Single substitutions in a nanobody against a bacterial cupin domain-containing protein

The nanobody covered a patch of strands and adjoining loops on a bacterial cupin domain-containing protein, a surface that mixed exposed valines with glycines and polar or charged side chains. All structures and binding effects described here came from computational prediction, not laboratory measurement.

Target sequence: MLERIDTPRTDKPWGYELLIAKTEVYVGKVLHVTAGQTLSLQYHERKDETIYLHHGEAVMVYHDDNGKPGECAMKPGDSFHIPPHSVHRLVAVGDCDFFEVSTPQLDDVVRLQDQYGRQGTVAP

Starting nanobody: EVQLVESGGGQVETGGSLRLSCQASGSLSDFIFVAWFRQRPGKEREFVATILGLSGEATYGSSVKGRFTISRDNAKSTVYLQMNSLKPEDTAVYYCYAKANYSHSWGQGTQVTVSS

Computed backbone of the complex, before any changes:
């Protein structure tokens, strides 16, 4: 049956998330990240996701297949596939809107570094 | 704590050029990126340009793309903003911003005034 749903907002130290879709098989989010904010350096044990930059400019900081650090600029229209165990971090240089689509493991995060004091937690 | 000191601001006519400098008290290699922001009178601070620490890649706000160039000199721990084809709407206080993994710094700002 067709169902109207709410779009819950979760405030974050870097901005906010909107949960726009959640089923047993997929999740969709909007991430609003304010200029100069940095998300956690993190990976997921099972969550498989894609991050798309809709508005703004950002840096994707990552580890390559050999574990070496890299960085990549993002502009509107850019996407990254982030499979499980892939170390990544988003850096907003200006205000950014990202879309995240993923498998449904919402609390599957391992924070390696976090400028907001959340290392090793799943806290928002 | 790393300190950032901007210089190079001043008054210039429409169509003119200025070069801003941002000198860091530590190594630029400690930063994920260095960026310029500006605050026009009565407006919120807005993004101008950034240069990434590892690659040196630069990105720009749409209002300055093609006219401004960000660059760096790692030996002098300095990031530059070359501003060409200046317009009255570029009048603002320009701020340098540097971000490391666990810290960040703002400069105190330098005034740019573009006269008609």
């Amino acid at each position: 049956m067709l169902e109207r749903i709410d779009t819950p907002r979760t405030d974050k130290p870097w901005g906010y998330e909107l949960l726009i879709a959640k089923t047993e098989v997929y999740v969709g989010k909007v991430l609003h990240v304010t200029a100069g904010q940095t998300l956690s350096l993190q990976y997921h044990e099972r969550k498989d996701e894609t991050i798309y930059l809709h508005h703004g400019e950002a840096v994707m900081v990552y580890h390559d297949d050999n574990g070496k650090p890299g960085e990549c600029a993002m502009k509107p229209g850019d996407s990254f596939h982030i499979p499980p165990h892939s170390v990544h971090r988003l850096v907003a240089v200006g205000d950014c809107d990202f879309f995240e689509v993923s498998t449904p493991q919402l609390d599957d995060v391992v924070r390696l570094q976090d400028q907001y004091g959340r290392q090793g937690t799943v806290a928002p | 704590e790393v300190q950032l000191v901007e210089s190079g601001g001043g008054q210039v006519e429409t169509g003119g050029s200025l070069r801003l400098s941002c000198q860091a008290s530590g190594s630029l290699s400690d930063f994920i990126f260095v960026a310029w922001f500006r605050q026009r009178p009565g407006k919120e601070r807005e993004f101008v340009a950034t240069i990434l620490g590892l690659s040196g890649e630069a990105t720009y706000g749409s209002s300055v793309k093609g006219r401004f160039t960000i660059s760096r000199d790692n030996a002098k721990s300095t990031v530059y903003l070359q501003m060409n084809s200046l317009k009255p709407e570029d009048t603002a206080v320009y701020y340098c911003y540097a971000k490391a993994n666990y810290s960040h710094s703002w400069g105190q700002g330098t005034q740019v005034t573009v006269s008609s």

Residues were numbered sequentially along each chain, not by an antibody scheme. Each mutant was compared with the baseline, the best design up to that point.

Mutant 1. N101E replaced the CDR3 asparagine that hydrogen-bonded to target Arg89. The substitution appeared to help predicted binding greatly and entered the baseline. Glu101 packed against Arg89 and formed a salt bridge with it. The longer side chain may have suited this site better, although the contribution of charge itself was unclear.

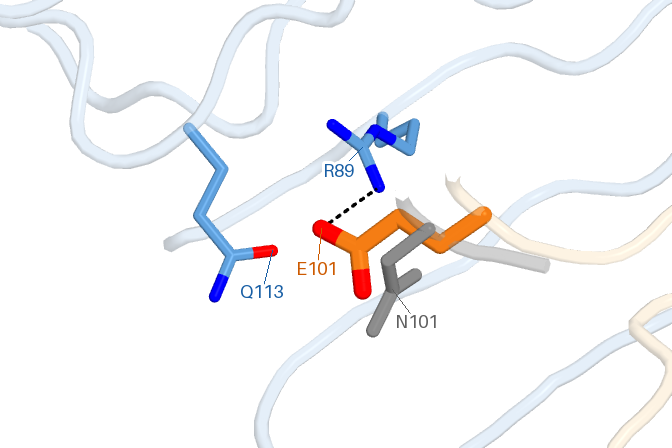
N101E near target Arg89 and Gln113, with the old side chain gray, the new one orange and target residues blue. Each close-up shows one of several predicted models, with close polar atoms joined by dashes; a bond that most other predictions lack is treated as absent in the text.

Mutant 2. L52I altered the CDR2 leucine lying against target Val59, Glu71, Cys72 and Ala73. With it included, the binder was predicted to track the baseline closely, and Leu52 was kept. Ile52 retained this packing except at Cys72. Binder Phe33 gained target Val59, while binder Ser55 lost its hold on Glu71. Another branched hydrophobic residue evidently could serve here.

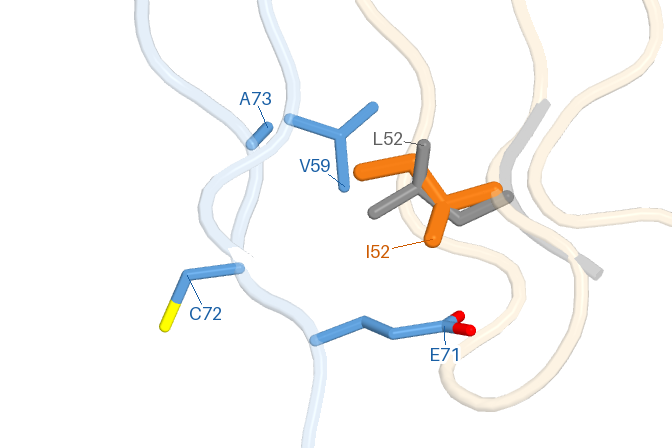
L52I beside target Val59, Glu71, Cys72 and Ala73.

Mutant 3. S55T changed a CDR2 serine that packed on target Glu71 and hydrogen-bonded to it, partly through the backbone. This mutant was predicted to bind more tightly and became the baseline. Thr55 made the same contacts, so they did not explain the gain. Its branched side chain may have steadied the loop while preserving the hydroxyl.

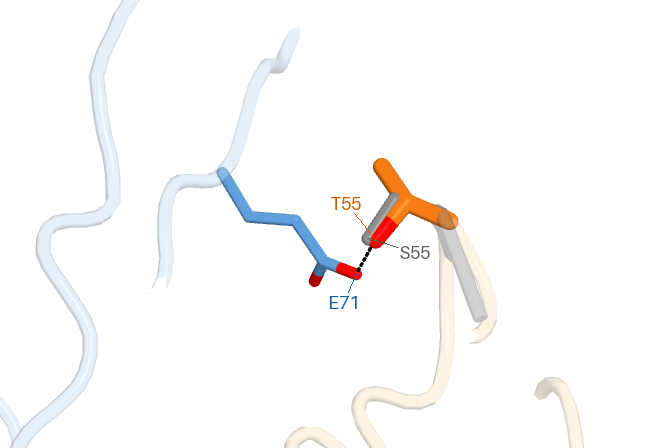
S55T beside target Glu71.

Mutant 4. T50R replaced the CDR2 threonine resting on target Val93. The baseline was predicted to be by far the better binder. The mutant could not be placed reliably on the target, probably because a long, charged side chain fitted poorly against the valine.

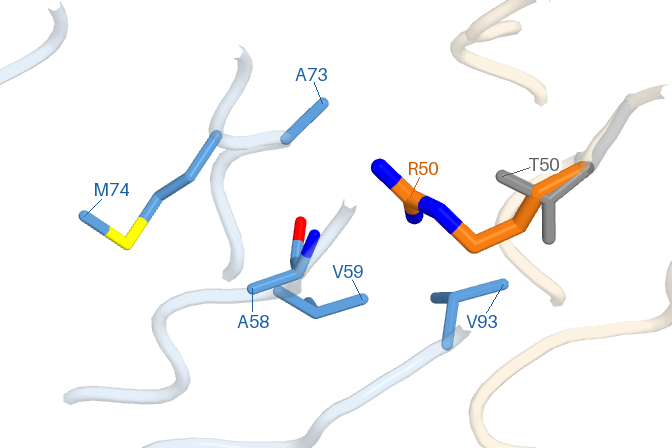
T50R laid onto the earlier design's pose, near target Val59, Ala73, Met74 and Val93.

Mutant 5. L52N put an amide in place of the leucine contacting target Val59 and Glu71 through Ala73. Carrying it, the binder was expected to attach far less firmly. No convincing complex emerged. Asparagine is near leucine in size, suggesting that the site needed a nonpolar surface.

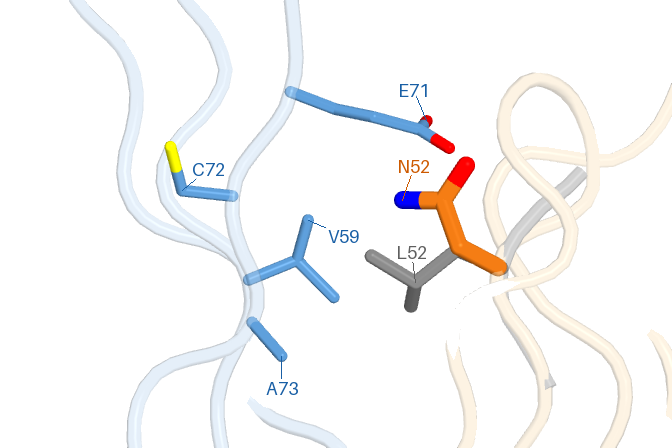
L52N laid onto the earlier design's pose, beside target Val59, Glu71, Cys72 and Ala73.

Mutant 6. E101L removed the glutamate paired with target Arg89. The substitution seemed neutral for predicted binding, and Glu101 stayed. Leu101 only grazed target Thr38, Arg89, Gln113 and Gln115, while binder Lys99 lost its bond to Gln115 and packed on Gly36. The salt bridge thus appeared dispensable, and the contacts left unexplained why leucine did as well.

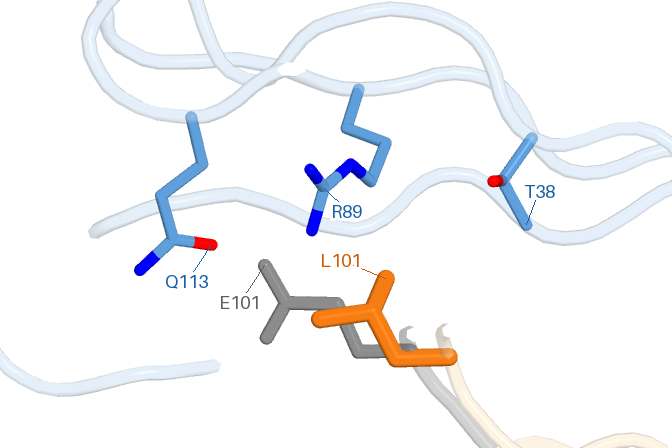
E101L near target Thr38, Arg89 and Gln113.

Mutant 7. Y102D replaced the CDR3 tyrosine packed against target Gln115. With aspartate there, the binder was predicted to underperform the baseline. Asp102 scarcely reached Gln115, so the loss of the broad aromatic surface was the likely cost.

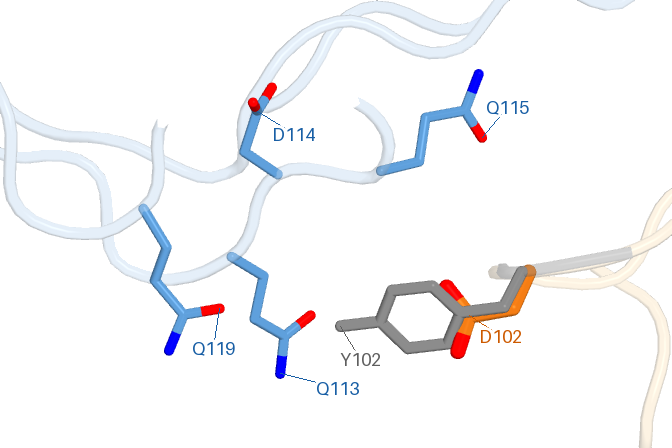
Y102D near target Gln113, Asp114, Gln115 and Gln119.

Mutant 8. T55E exchanged the threonine that packed on and hydrogen-bonded to target Glu71. This mutant was modelled as binding much less tightly than the baseline. Glu55 made only glancing contact with Glu71, plausibly because the carboxylates repelled each other. Binder Thr50 also left target Val93, and binder Lys99 switched its hydrogen bond from Gln115 to Thr38.

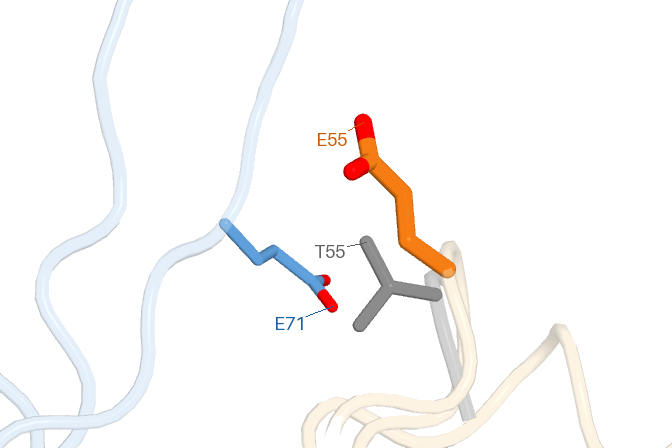
T55E beside target Glu71.

Mutant 9. F33P replaced the CDR1 phenylalanine lying on target Val91 and Val93. The baseline was predicted to outperform this mutant by a wide margin. Its position on the target was uncertain. Proline presumably left the valines uncovered and may also have distorted the backbone.

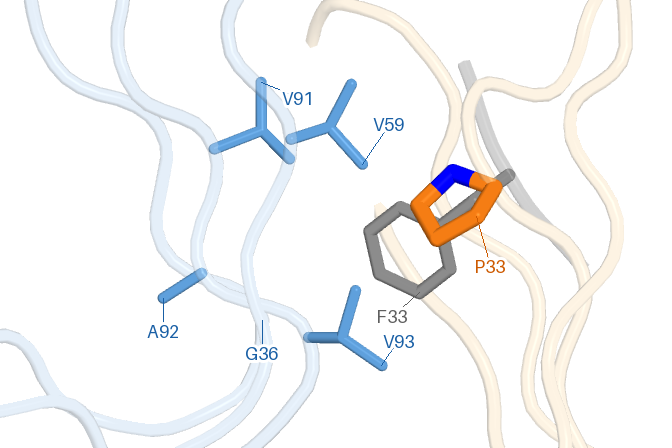
F33P near target Val59, Val91, Ala92 and Val93.

Mutant 10. K99D reversed the charge of the CDR3 lysine that hydrogen-bonded to target Gln115. Carrying it, the binder was predicted to attach much less firmly. Asp99 packed on target Gly36 but no longer bonded to Gln115, and binder Glu57 lost its hydrogen bond to the backbone of target Ala73. Shorter reach and reversed charge may both have contributed.

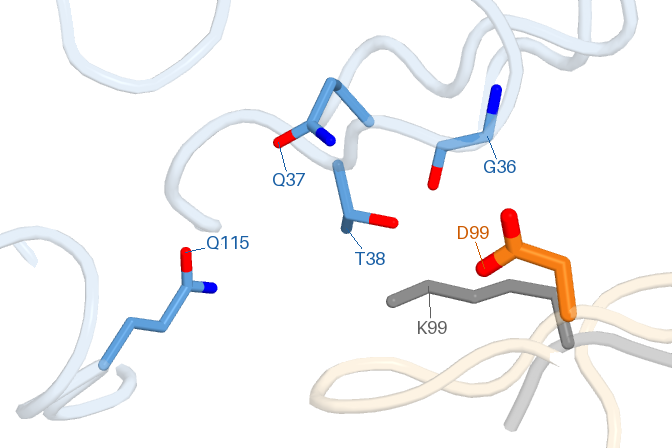
K99D near target Gly36, Gln37, Thr38 and Gln115.

Mutant 11. L52M substituted methionine for the leucine nestled against target Val59, Glu71, Cys72 and Ala73. It appeared to hurt predicted binding severely. No dependable pose was found. Since isoleucine was tolerated and asparagine was not, the site seemed to require a compact, branched shape as well as hydrophobicity.

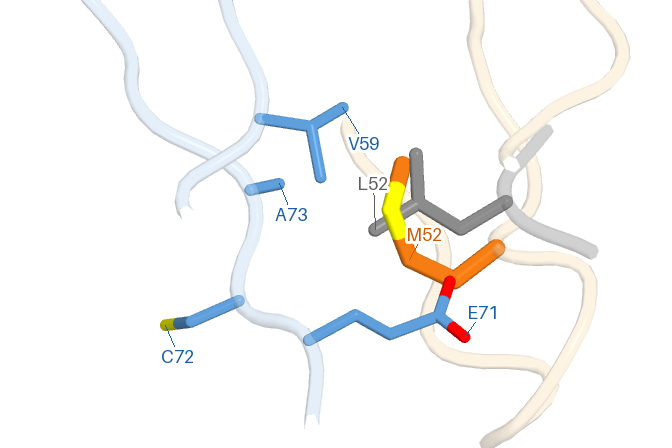
L52M beside target Val59, Glu71, Cys72 and Ala73.

Mutant 12. T50D placed an acid where threonine had touched target Val93. With it included, the binder was expected to fall far short of the baseline. The complex could not be modelled with confidence. Both a short acid and a long base had now fared badly, suggesting that charge was costly beside this valine.

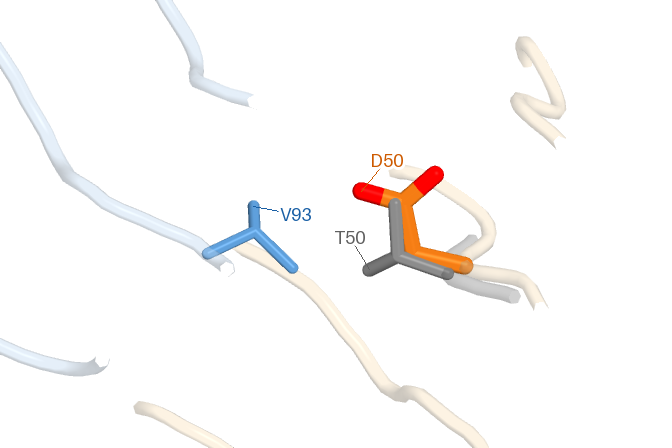
T50D beside target Val93.

Mutant 13. L54D replaced a CDR2 leucine that packed on target Gly70 and Glu71 and made a backbone hydrogen bond to the latter. The mutant was predicted to bind far less tightly than the baseline. It adopted no reliable pose, probably because it traded nonpolar packing for a negative charge next to Glu71.

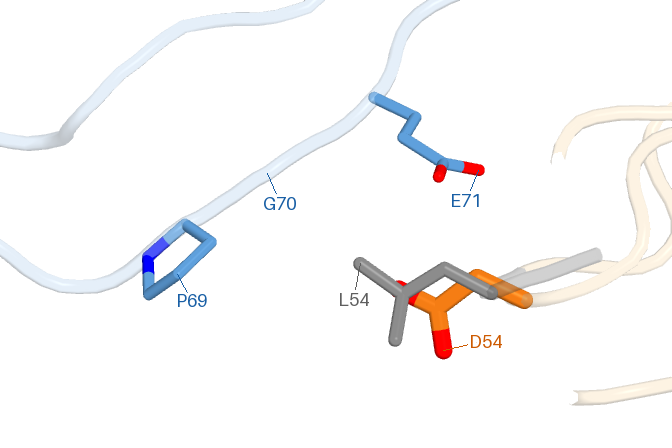
L54D beside target Pro69, Gly70 and Glu71.

Mutant 14. G53D added a side chain to a CDR2 glycine that only brushed target Glu71. The baseline remained much the better predicted binder. The mutant's placement was doubtful. Repulsion from Glu71 or loss of a loop shape that needed glycine could each account for this.

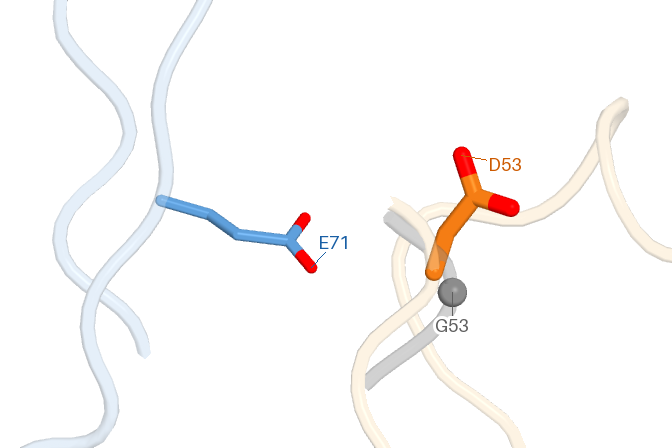
G53D near target Glu71.

Mutant 15. Y97R changed the tyrosine at the start of CDR3, which packed on target Gly36. Carrying arginine, the binder was computed to attach far less firmly. No trustworthy complex resulted. A long, charged side chain may have been hard to accommodate against this target loop.

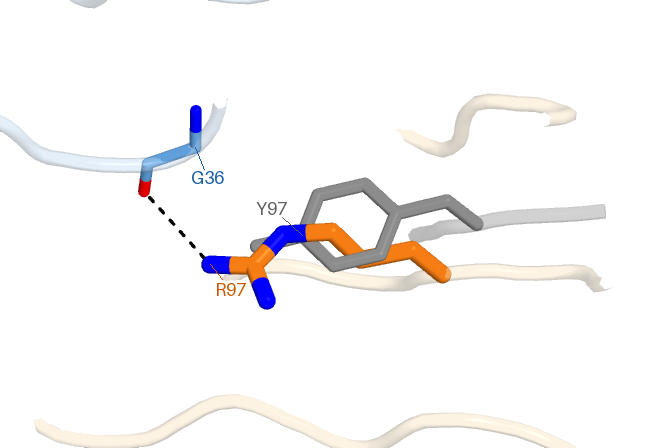
Y97R near target Gly36.

Mutant 16. F33L put leucine in place of the aromatic ring covering target Val91 and Val93. The substitution seemed to hurt predicted binding greatly. As with proline, the pose was unresolved, implying that the ring's size and flat shape mattered beyond hydrophobicity alone.

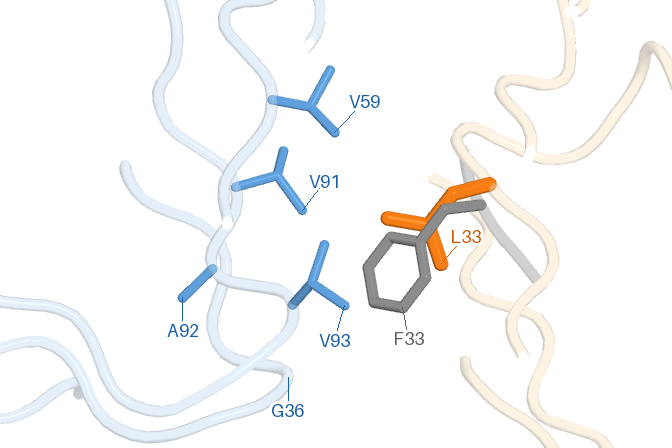
F33L near target Val59, Val91, Ala92 and Val93.

Mutant 17. Y97V shortened the tyrosine resting on target Gly36. With it included, the binder was predicted to outbind the baseline, and it was carried forward. Val97 made no persistent target contact. However, binder Phe37 gained packing on target Gly94, Leu54 on Pro69 and Lys99 on Gly36, while Thr50 lost Val93. A small, uncharged residue may have let the surrounding interface settle more closely.

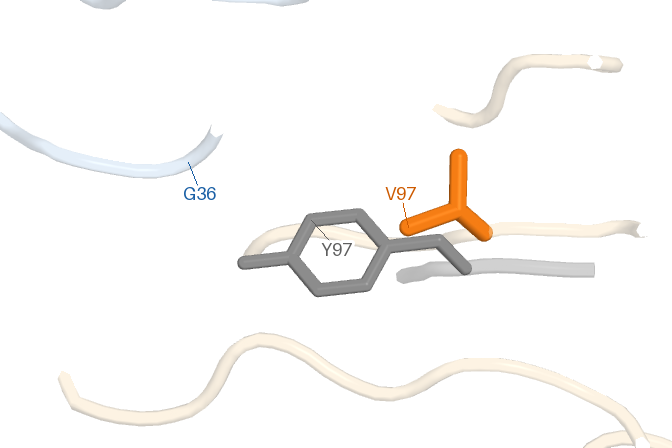
Y97V near target Gly36.

The best design combined N101E, S55T and Y97V. It was predicted to bind far better than the starting nanobody, and its interface was modelled with confidence.

Final nanobody: EVQLVESGGGQVETGGSLRLSCQASGSLSDFIFVAWFRQRPGKEREFVATILGLTGEATYGSSVKGRFTISRDNAKSTVYLQMNSLKPEDTAVYYCVAKAEYSHSWGQGTQVTVSS

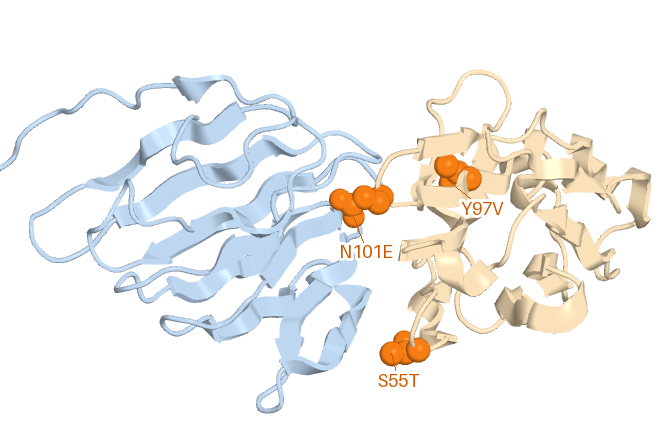
The final complex, with the target pale blue, the binder pale orange and side chains differing from the start as orange spheres.

Overall, the predictions favored nonpolar cover for target Val59, Val91 and Val93, with an aromatic ring at binder position 33 and leucine or isoleucine at 52. Binder Ile32, Phe37 and Phe47 added to this cover but were not varied. Along the target strand bearing Glu71, they favored binder Gly53, Leu54 and a small hydroxyl residue at 55, preferably threonine. In CDR3, they favored a small, uncharged residue at 97, Lys99 reaching target Gly36 and Gln115, and Tyr102 against Gln115. Opposite target Arg89, glutamate at 101 outperformed asparagine, though leucine did about as well. The predictions argued against acids at binder positions 53 to 55, 99 and 102, either charge at 50, arginine at 97, asparagine or methionine at 52, and loss of the ring at 33.